Substitutions in an antibody Fv against a bacterial clan AA aspartic protease

Our target is a bacterial clan AA aspartic protease: MGLVTAKIQLKNPRESSLRPVEVEALADSGAVHLCIPKHVQLQLDLDEIDRKEVTLADGSKKKVPYVGPIEVRFKNRVGFTGALVMGDQTLLGAIPMEDMDLVITPRDRKPDINPESPNIATSIVK

We start from this antibody Fv, with each chain numbered sequentially: VH: EVQLVQSGAEVKKPGESLKISCKGSGYISRSMLIGWVRQMPGKGLEWMGIIIVYFSLTRYSPSFQGQVTISADKSITTAYLQWSSLKASDTAMYYCARFDFGKKKVYWGQGTLVTVSS VL: DIVMTQTPLSSPVTLGQPASISCRSSQSLDELLQDTFLSWLQQRPGQPPRLLIYDISNRASGVPDRFSGSGAGTDFTLKISRVEAEDVGVYYCMQASLDSVTFGGGTKVEIK

Folding the sequences together gives this model.
């Protein structure tokens, strides 16, 4: 099964002078949170608000920074969340997709607005 | 099904402080936004400000900036509206409302009547 | 700041007859659609506001189909096709964005 990407904007709502960062995010129904690389955290000047334990694919556990708040935008949908700082690619997990009411359509394999509510985003976790 | 429950009615004297609350129930996301709205007797609805509960990030209406404090305790999913020194002109009904910008809906609390008189 | 202007201020209506309430924004909401939405609220006597119509034209849960919303740009309308006794109250339009929320002045619907 191929990977699904979406262009999203990330903004630090505490720093109005910082421009939004546009990233290609991997839509990943197997992930729970928004995940961002360290350089995105630094570019948006995001504060660490917590550290969270994650379980890696090999079963080992690791604590990573959780940063925020982050304003996340996709098309006409907006949500607020934090992000785990890990990896080298932005991952759009189930929580931000649900908050923005996004779906992954089987035909197009892309996140898009829920067709049953064309003016309101909804999430469908594959 | 989002429900908001506000604290009970208050009767106060000018110069006293007050903190009223708005507690959310049901599933609470990090994108939970609570706004406060004033309705003076016989008048319409006035926007006071908003808070993102999980992050305690507030934005005030210019008319209310410096007049009230909006705060939150995310551990109990509660937002607060607070005055350090009440005036008789603060007599009003105060509503909290949950704004869902993902679904473009608003959900209202039951209101808290605040009466300030000597 | 976006100013929402409602007309009429009062709408006395014979039972079973239609009512129409207009709301005009000072700026086009089409240009703000990514960050804003327009709602209609009903406030019955002695009650909190209740969401009636969200995002211009969608009825909230439990709202009868005699209520409909429409509009675009700067002009928005709430219609009640047949007014019933339970529809007495004040109706507000509301513009909401992440930066600001503004309300119309209200329209009182009453049975004459």
């Amino acid at each position: 099964m191929g990977l699904v990407t979406a262009k999203i904007q990330l903004k630090n709502p505490r720093e109005s002078s910082l421009r939004p960062v546009e990233v290609e995010a991997l839509a990943d129904s197997g992930a729970v949170h928004l995940c961002i690389p360290k350089h995105v955290q630094l570019q948006l000047d995001l504060d660490e608000i917590d550290r969270k334990e994650v379980t890696l694919a090999d079963g080992s556990k690791k604590k990573v920074p959780y940063v925020g708040p982050i304003e996340v935008r996709f098309k006409n949908r907006v949500g607020f969340t934090g992000a785990l700082v890990m990896g080298d690619q932005t991952l759009l997990g189930a929580i931000p997709m649900e908050d923005m009411d996004l779906v992954i359509t089987p035909r197009d394999r892309k996140p898009d607005i829920n067709p049953e509510s064309p003016n309101i985003a909804t999430s469908i976790v594959k | 099904e989002v429900q908001l429950v506000q604290s009970g009615a208050e009767v106060k004297k000018p110069g006293e402080s007050l903190k009223i609350s708005c507690k959310g129930s049901g599933y609470i996301s990090r994108s939970m936004l609570i706004g406060w709205v004033r309705q003076m007797p016989g008048k319409g609805l006035e926007w006071m400000g908003i808070i993102i509960v999980y992050f305690s990030l507030t934005r005030y209406s210019p008319s209310f900036q410096g007049q009230v404090t909006i705060s939150a305790d995310k551990s109990i999913t509660t937002a607060y509206l607070q005055w350090s020194s009440l005036k008789a002109s603060d007599t009003a009904m105060y509503y909290c409302a949950r704004f869902d910008f993902g679904k473009k809906k608003v959900y209202w609390g039951q209101g808290t009547l605040v009466t300030v008189s000597s | 700041d976006i100013v929402m202007t409602q007309t009429p201020l009062s709408s006395p209506v014979t039972l079973g007859q239609p009512a129409s309430i207009s709301c005009r924004s000072s700026q086009s909401l089409d240009e703000l659609l990514q960050d804003t939405f327009l709602s209609w609220l009903q406030q019955r006597p002695g009650q909190p506001p209740r969401l009636l119509i969200y995002d211009i034209s969608n009825r909230a849960s439990g709202v009868p189909d005699r209520f409909s919303g429409s509009g675009a740009g700067t002009d928005f309308t709430l219609k009640i096709s047949r007014v019933e006794a339970e529809d007495v109250g004040v109706y507000y339009c509301m513009q909401a964005s992440l930066d600001s929320v503004t309300f119309g002045g209200g329209t009182k619907v009453e049975i004459k």

The structures here are modeled, so take every effect on binding as a prediction rather than a measurement.

We begin with light Y54→R, in the framework, which is predicted to be neutral. The tyrosine makes no steady contact with the target, while the arginine hydrogen-bonds to the backbone of target E116. That bond brings no apparent advantage, and we keep the starting design.

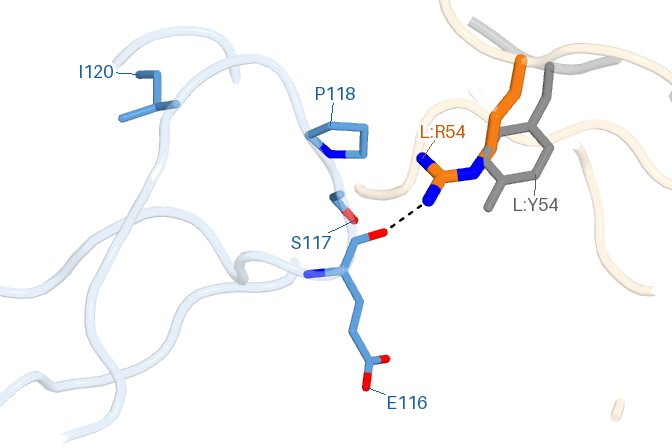
Light Y54→R, with the old side chain gray, the new one orange, and target E116, S117, P118 and I120 blue. These views use one predicted model apiece and draw its polar contacts as dashes; the description keeps to bonds found in a majority of the models.

Round two tries heavy R59→Q, in CDR-H2, and predicted affinity falls. The arginine only grazes target P13, and the glutamine loses even that. Contacts appear elsewhere, including a backbone hydrogen bond between heavy G102 and target V78, so the contacts do not readily explain the decline.

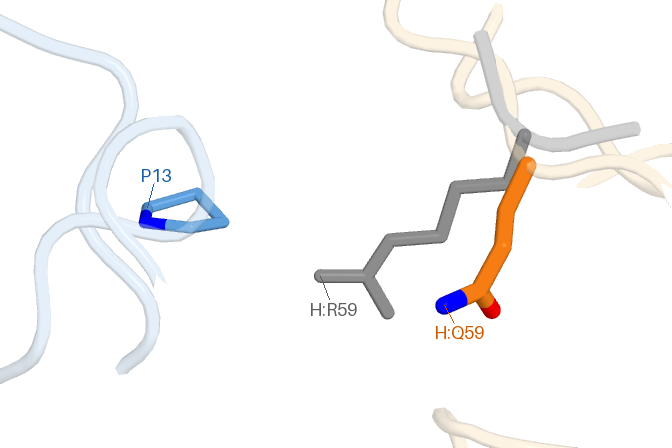
Heavy R59→Q beside target P13.

Next, heavy F55→L / light D35→S is predicted to weaken binding greatly. Heavy F55, in CDR-H2, nestles among target I49, G68, P69, T81 and G82, and its backbone hydrogen-bonds to target R14. Light D35, in CDR-L1, forms a salt bridge with target R73. With both ring and charge gone, the antibody cannot be placed reliably, and this round cannot divide the blame.

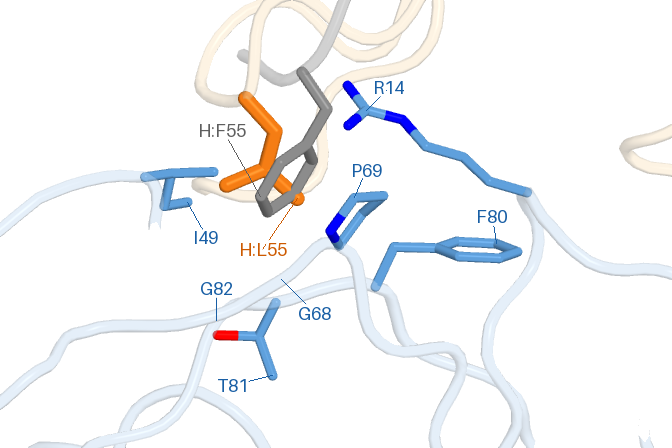
Heavy F55→L among target R14, I49, P69 and T81.

Round four, heavy I52→L / L57→K, badly underperforms in silico. Both original side chains belong to CDR-H2 and make nonpolar contacts, heavy I52 with target F80 and heavy L57 with target P13. The variant has no dependable pose. A charge may be unwelcome against the proline, though the lysine is not tested alone.

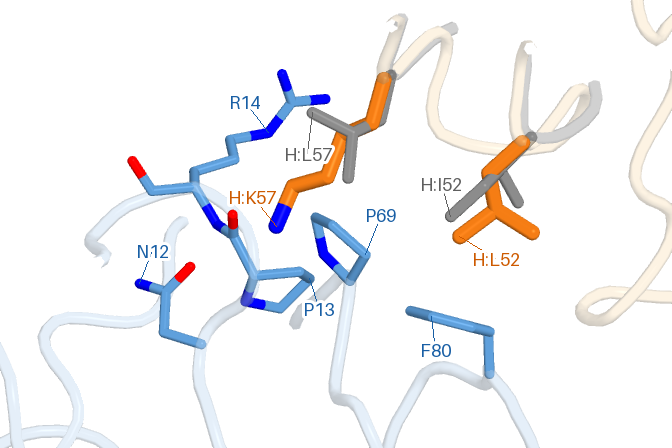
Heavy I52→L / L57→K laid onto the earlier pose, near target P13, R14 and F80.

Heavy F55→P / L57→P comes next and is predicted to be strongly deleterious. No clear binding arrangement emerges. The side chains that met target I49, P69 and P13 are gone, and because proline restricts the backbone, the loop itself may also be distorted.

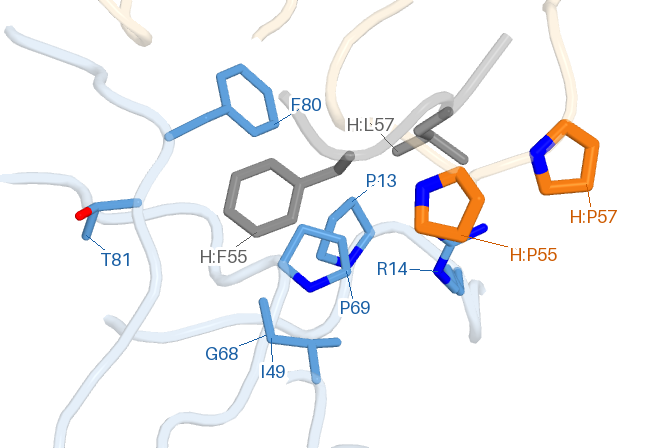
Heavy F55→P / L57→P laid onto the earlier pose, near target P13, I49 and P69.

With heavy F55→M alone, predicted affinity falls steeply. Again the pose is uncertain, and now a single substitution is responsible. Methionine is hydrophobic but flexible, which suggests that the surface around target P69 and T81 prefers a flat, rigid ring. The starting design is still the best design so far.

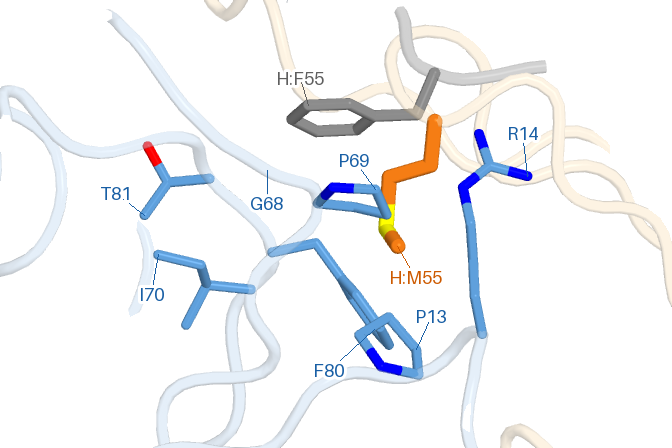
Heavy F55→M laid onto the earlier pose, near target G68, P69 and T81.

Round seven brings light L98→V, in CDR-L3, which is predicted to strengthen binding. Leucine lies against target V78 and F80, on a strand, while valine keeps the contact with F80. The smaller side chain may fit more comfortably in this setting, but the contacts offer no clear reason. We carry the valine forward.

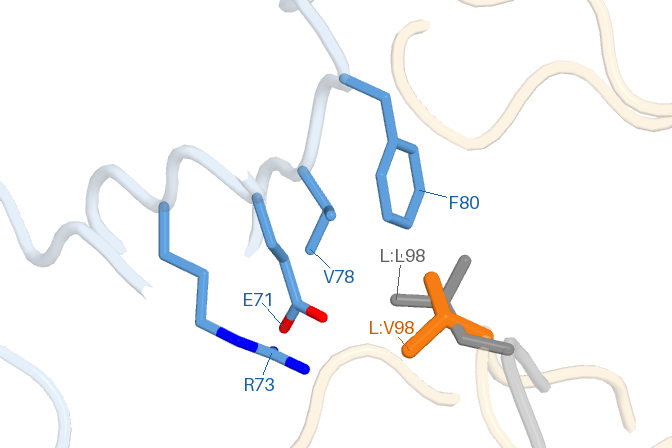
Light L98→V beside target V78 and F80.

On that background, heavy R30→F / G102→R is computed to be unfavorable. In CDR-H1, heavy R30 hydrogen-bonds to target Y66 despite the like charge of target K52 nearby; phenylalanine leans on target I95 instead. In CDR-H3, the glycine's backbone bond to target R77 gives way to an arginine that just brushes target E98. The pose shifts, and heavy S31 loses its hydrogen bond to the backbone of target F80. These lost bonds may outweigh any relief from repulsion.

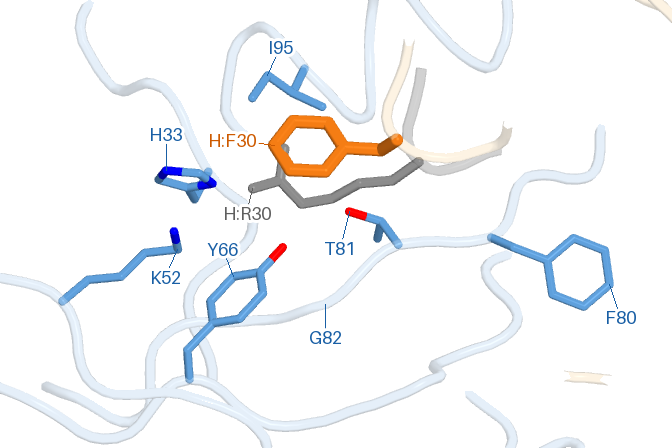
Heavy R30→F near target K52, Y66 and I95.

Round nine, heavy I52→L / F101→I, outperforms the best design so far in silico. Leucine preserves the contact with target F80. In CDR-H3, phenylalanine only skims target R77 and V78, whereas isoleucine settles against V78. A closer nonpolar fit may compensate for losses elsewhere, including the salt bridge from heavy K103 to target D101. We cannot credit either substitution separately, and both go forward.

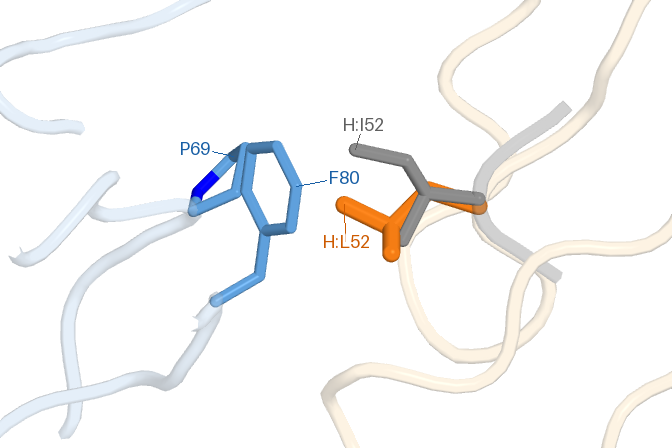
Heavy I52→L beside target P69 and F80.

Now we try heavy L57→I, and it is predicted to weaken binding sharply. Isoleucine retains the leucine's contacts with target P13 and R14 and adds P69, while heavy F55 loses touch with target G68. Branching nearer the backbone might disturb that neighboring ring, but these small changes hardly explain so large an effect. Leucine stays.

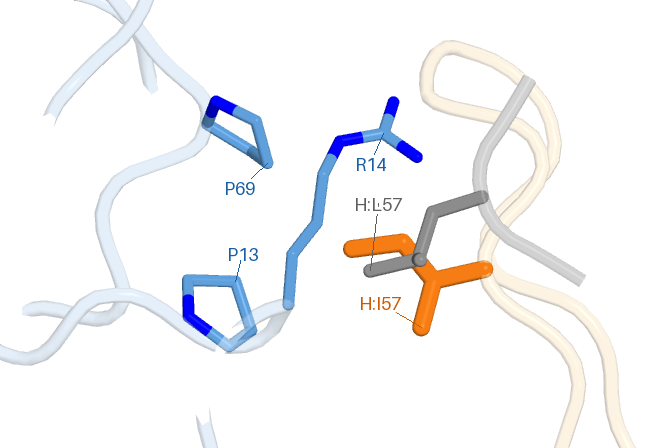
Heavy L57→I against target P13, R14 and P69.

Round eleven combines heavy F55→G / L57→I and is computed to be highly unfavorable. Glycine removes the whole side chain that rested among target I49, P69 and T81, and no trustworthy pose remains. Since the isoleucine is costly by itself, we cannot tell how much the glycine adds.

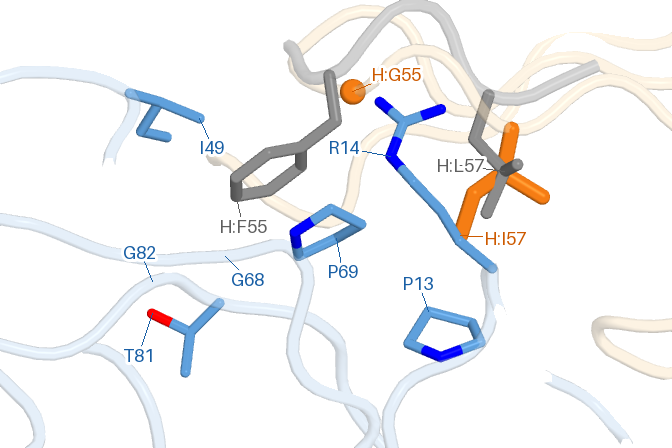
Heavy F55→G / L57→I laid onto the earlier pose, near target P13, I49, P69 and T81.

With light L32→R, in CDR-L1, predicted affinity is essentially unchanged. Neither side chain holds a contact with the target, which probably accounts for the indifference. Light D35 does end up near the like charge of target E71, at no evident net cost. We keep the leucine.

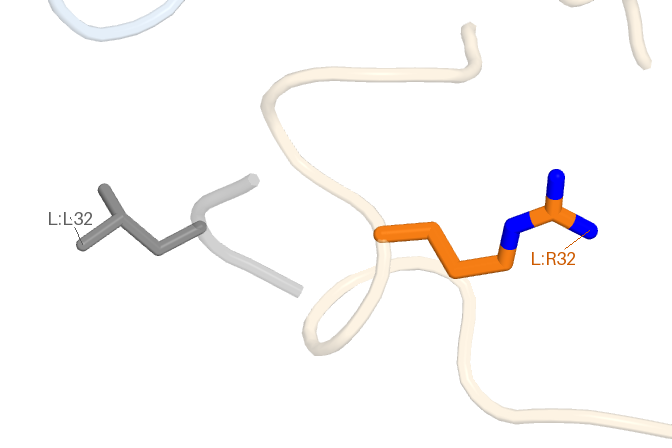
Light L32→R, with the old binder laid onto the new pose and no target residue close enough to draw.

In the same loop, light D35→T is predicted to be neutral. Aspartate forms the salt bridge with target R73 and touches target V78. Threonine simply rests against R73, and light Q34 picks up a contact with target N76. The salt bridge therefore looks replaceable, though with nothing gained the aspartate stays.

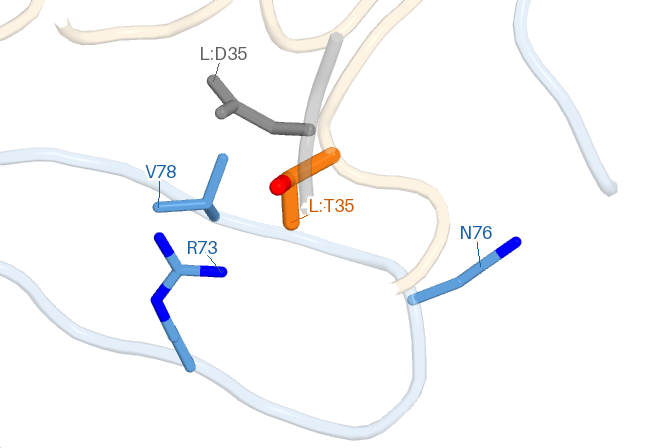
Light D35→T near target R73, N76 and V78.

Round fourteen, heavy S29→R / L52→I, underperforms in silico. In CDR-H1, the serine's hydrogen bond to target D99 becomes a salt bridge, and the restored isoleucine still meets target F80. Heavy L33 also regains its contact with that ring. Nothing in these contacts explains the decline, and either substitution could be responsible. Neither is kept.

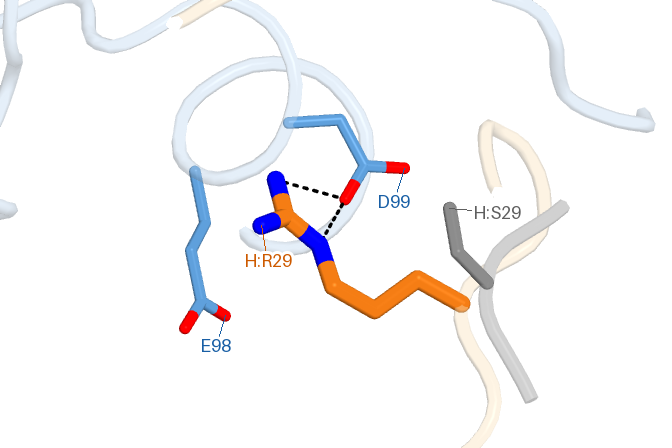
Heavy S29→R beside target E98 and D99.

Then comes heavy G102→N / light V98→L, and predicted affinity rises. Where glycine made only glancing contact, asparagine lies along target R77 and V78 and hydrogen-bonds to the V78 backbone. The light-chain leucine holds target F80 but gives up the contact valine had by now made with V78. Elsewhere, heavy S31 gains a hydrogen bond to target D99, and heavy F55 reaches target F80. An amide suits exposed strand backbone, so the asparagine is a plausible contributor, though it is not tested alone. Both substitutions are carried forward.

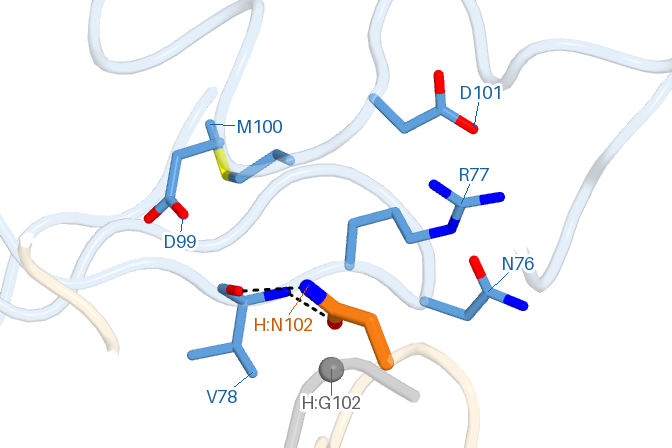
Heavy G102→N near target R77, V78 and D99.

Round sixteen, heavy S31→I / N102→I, is predicted to be severely deleterious. The serine bonds to target D99 and the backbone of target F80, and the asparagine to the backbone of target V78. Isoleucine side chains can make none of these bonds, which may be why the variant finds no convincing pose.

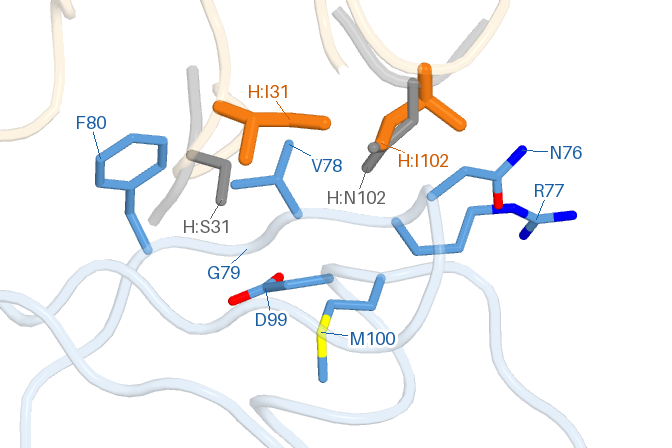
Heavy S31→I / N102→I near target V78, F80 and D99.

For heavy S31→W / F55→E, predicted affinity falls a long way. A bulky ring replaces the small serine beside the target strand, and a negative charge replaces the phenylalanine among target I49, P69 and F80. Crowding and the cost of burying a charge are both plausible, but the pose is too uncertain to say. Neither substitution is adopted.

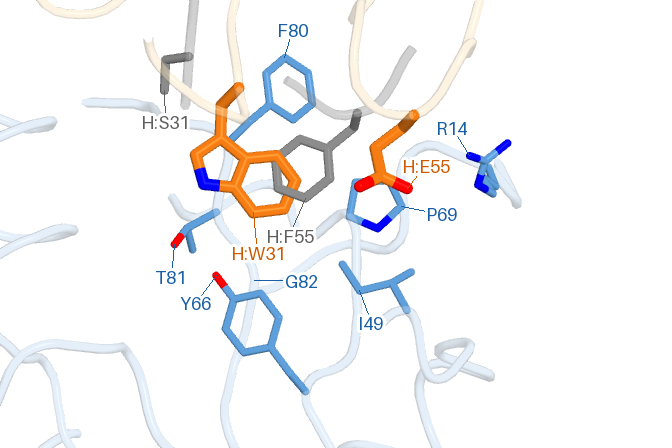
Heavy S31→W / F55→E among target I49, Y66, P69 and F80.

The best design overall is the one from round fifteen: VH: EVQLVQSGAEVKKPGESLKISCKGSGYISRSMLIGWVRQMPGKGLEWMGIILVYFSLTRYSPSFQGQVTISADKSITTAYLQWSSLKASDTAMYYCARFDINKKKVYWGQGTLVTVSS VL: DIVMTQTPLSSPVTLGQPASISCRSSQSLDELLQDTFLSWLQQRPGQPPRLLIYDISNRASGVPDRFSGSGAGTDFTLKISRVEAEDVGVYYCMQASLDSVTFGGGTKVEIK

It carries heavy I52→L / F101→I / G102→N, with light position 98 back at its original leucine. It far outperforms the starting design in silico, and its interface is modeled with confidence.

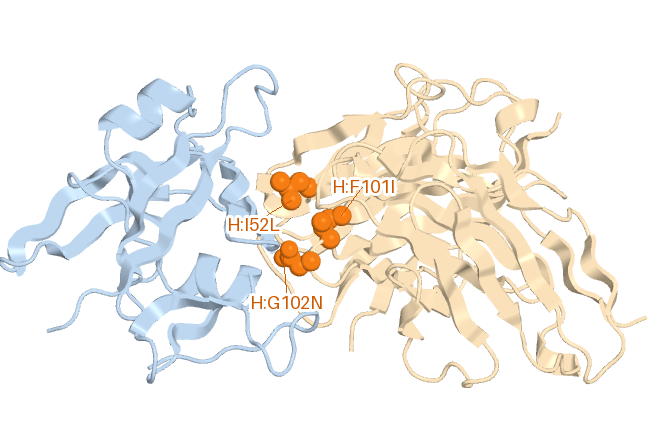
The final complex, with the target pale blue, the binder pale orange and side chains that differ from the start as orange spheres.

So what does this target want? The predictions favor nonpolar cover for target V78 and F80, supplied by heavy L52, heavy I101 and light L98, where valine also serves. Alongside, they favor phenylalanine at heavy 55, against target I49, P69 and T81, and leucine at heavy 57, against target P13 and R14. Even the conservative replacements tried at those two positions are computed to be very costly.

Around that core, the predictions favor compact polar side chains: heavy S31 and N102 bond to the backbone of the target strand, and heavy S29 and S31 to target D99, although that evidence comes from paired substitutions. Arginine is preferred to glutamine at heavy 59, where it ends up bonded to the backbone of target P13. Light 32, 35 and 54 appear more forgiving.

The predictions argue against removing the ring at heavy 55, putting prolines or charges at heavy 55 and 57, and trading the small hydrogen-bonding residues for hydrophobic bulk. Nor do they reliably reward an added salt bridge, so on this surface they seem to favor close fit over charge pairing.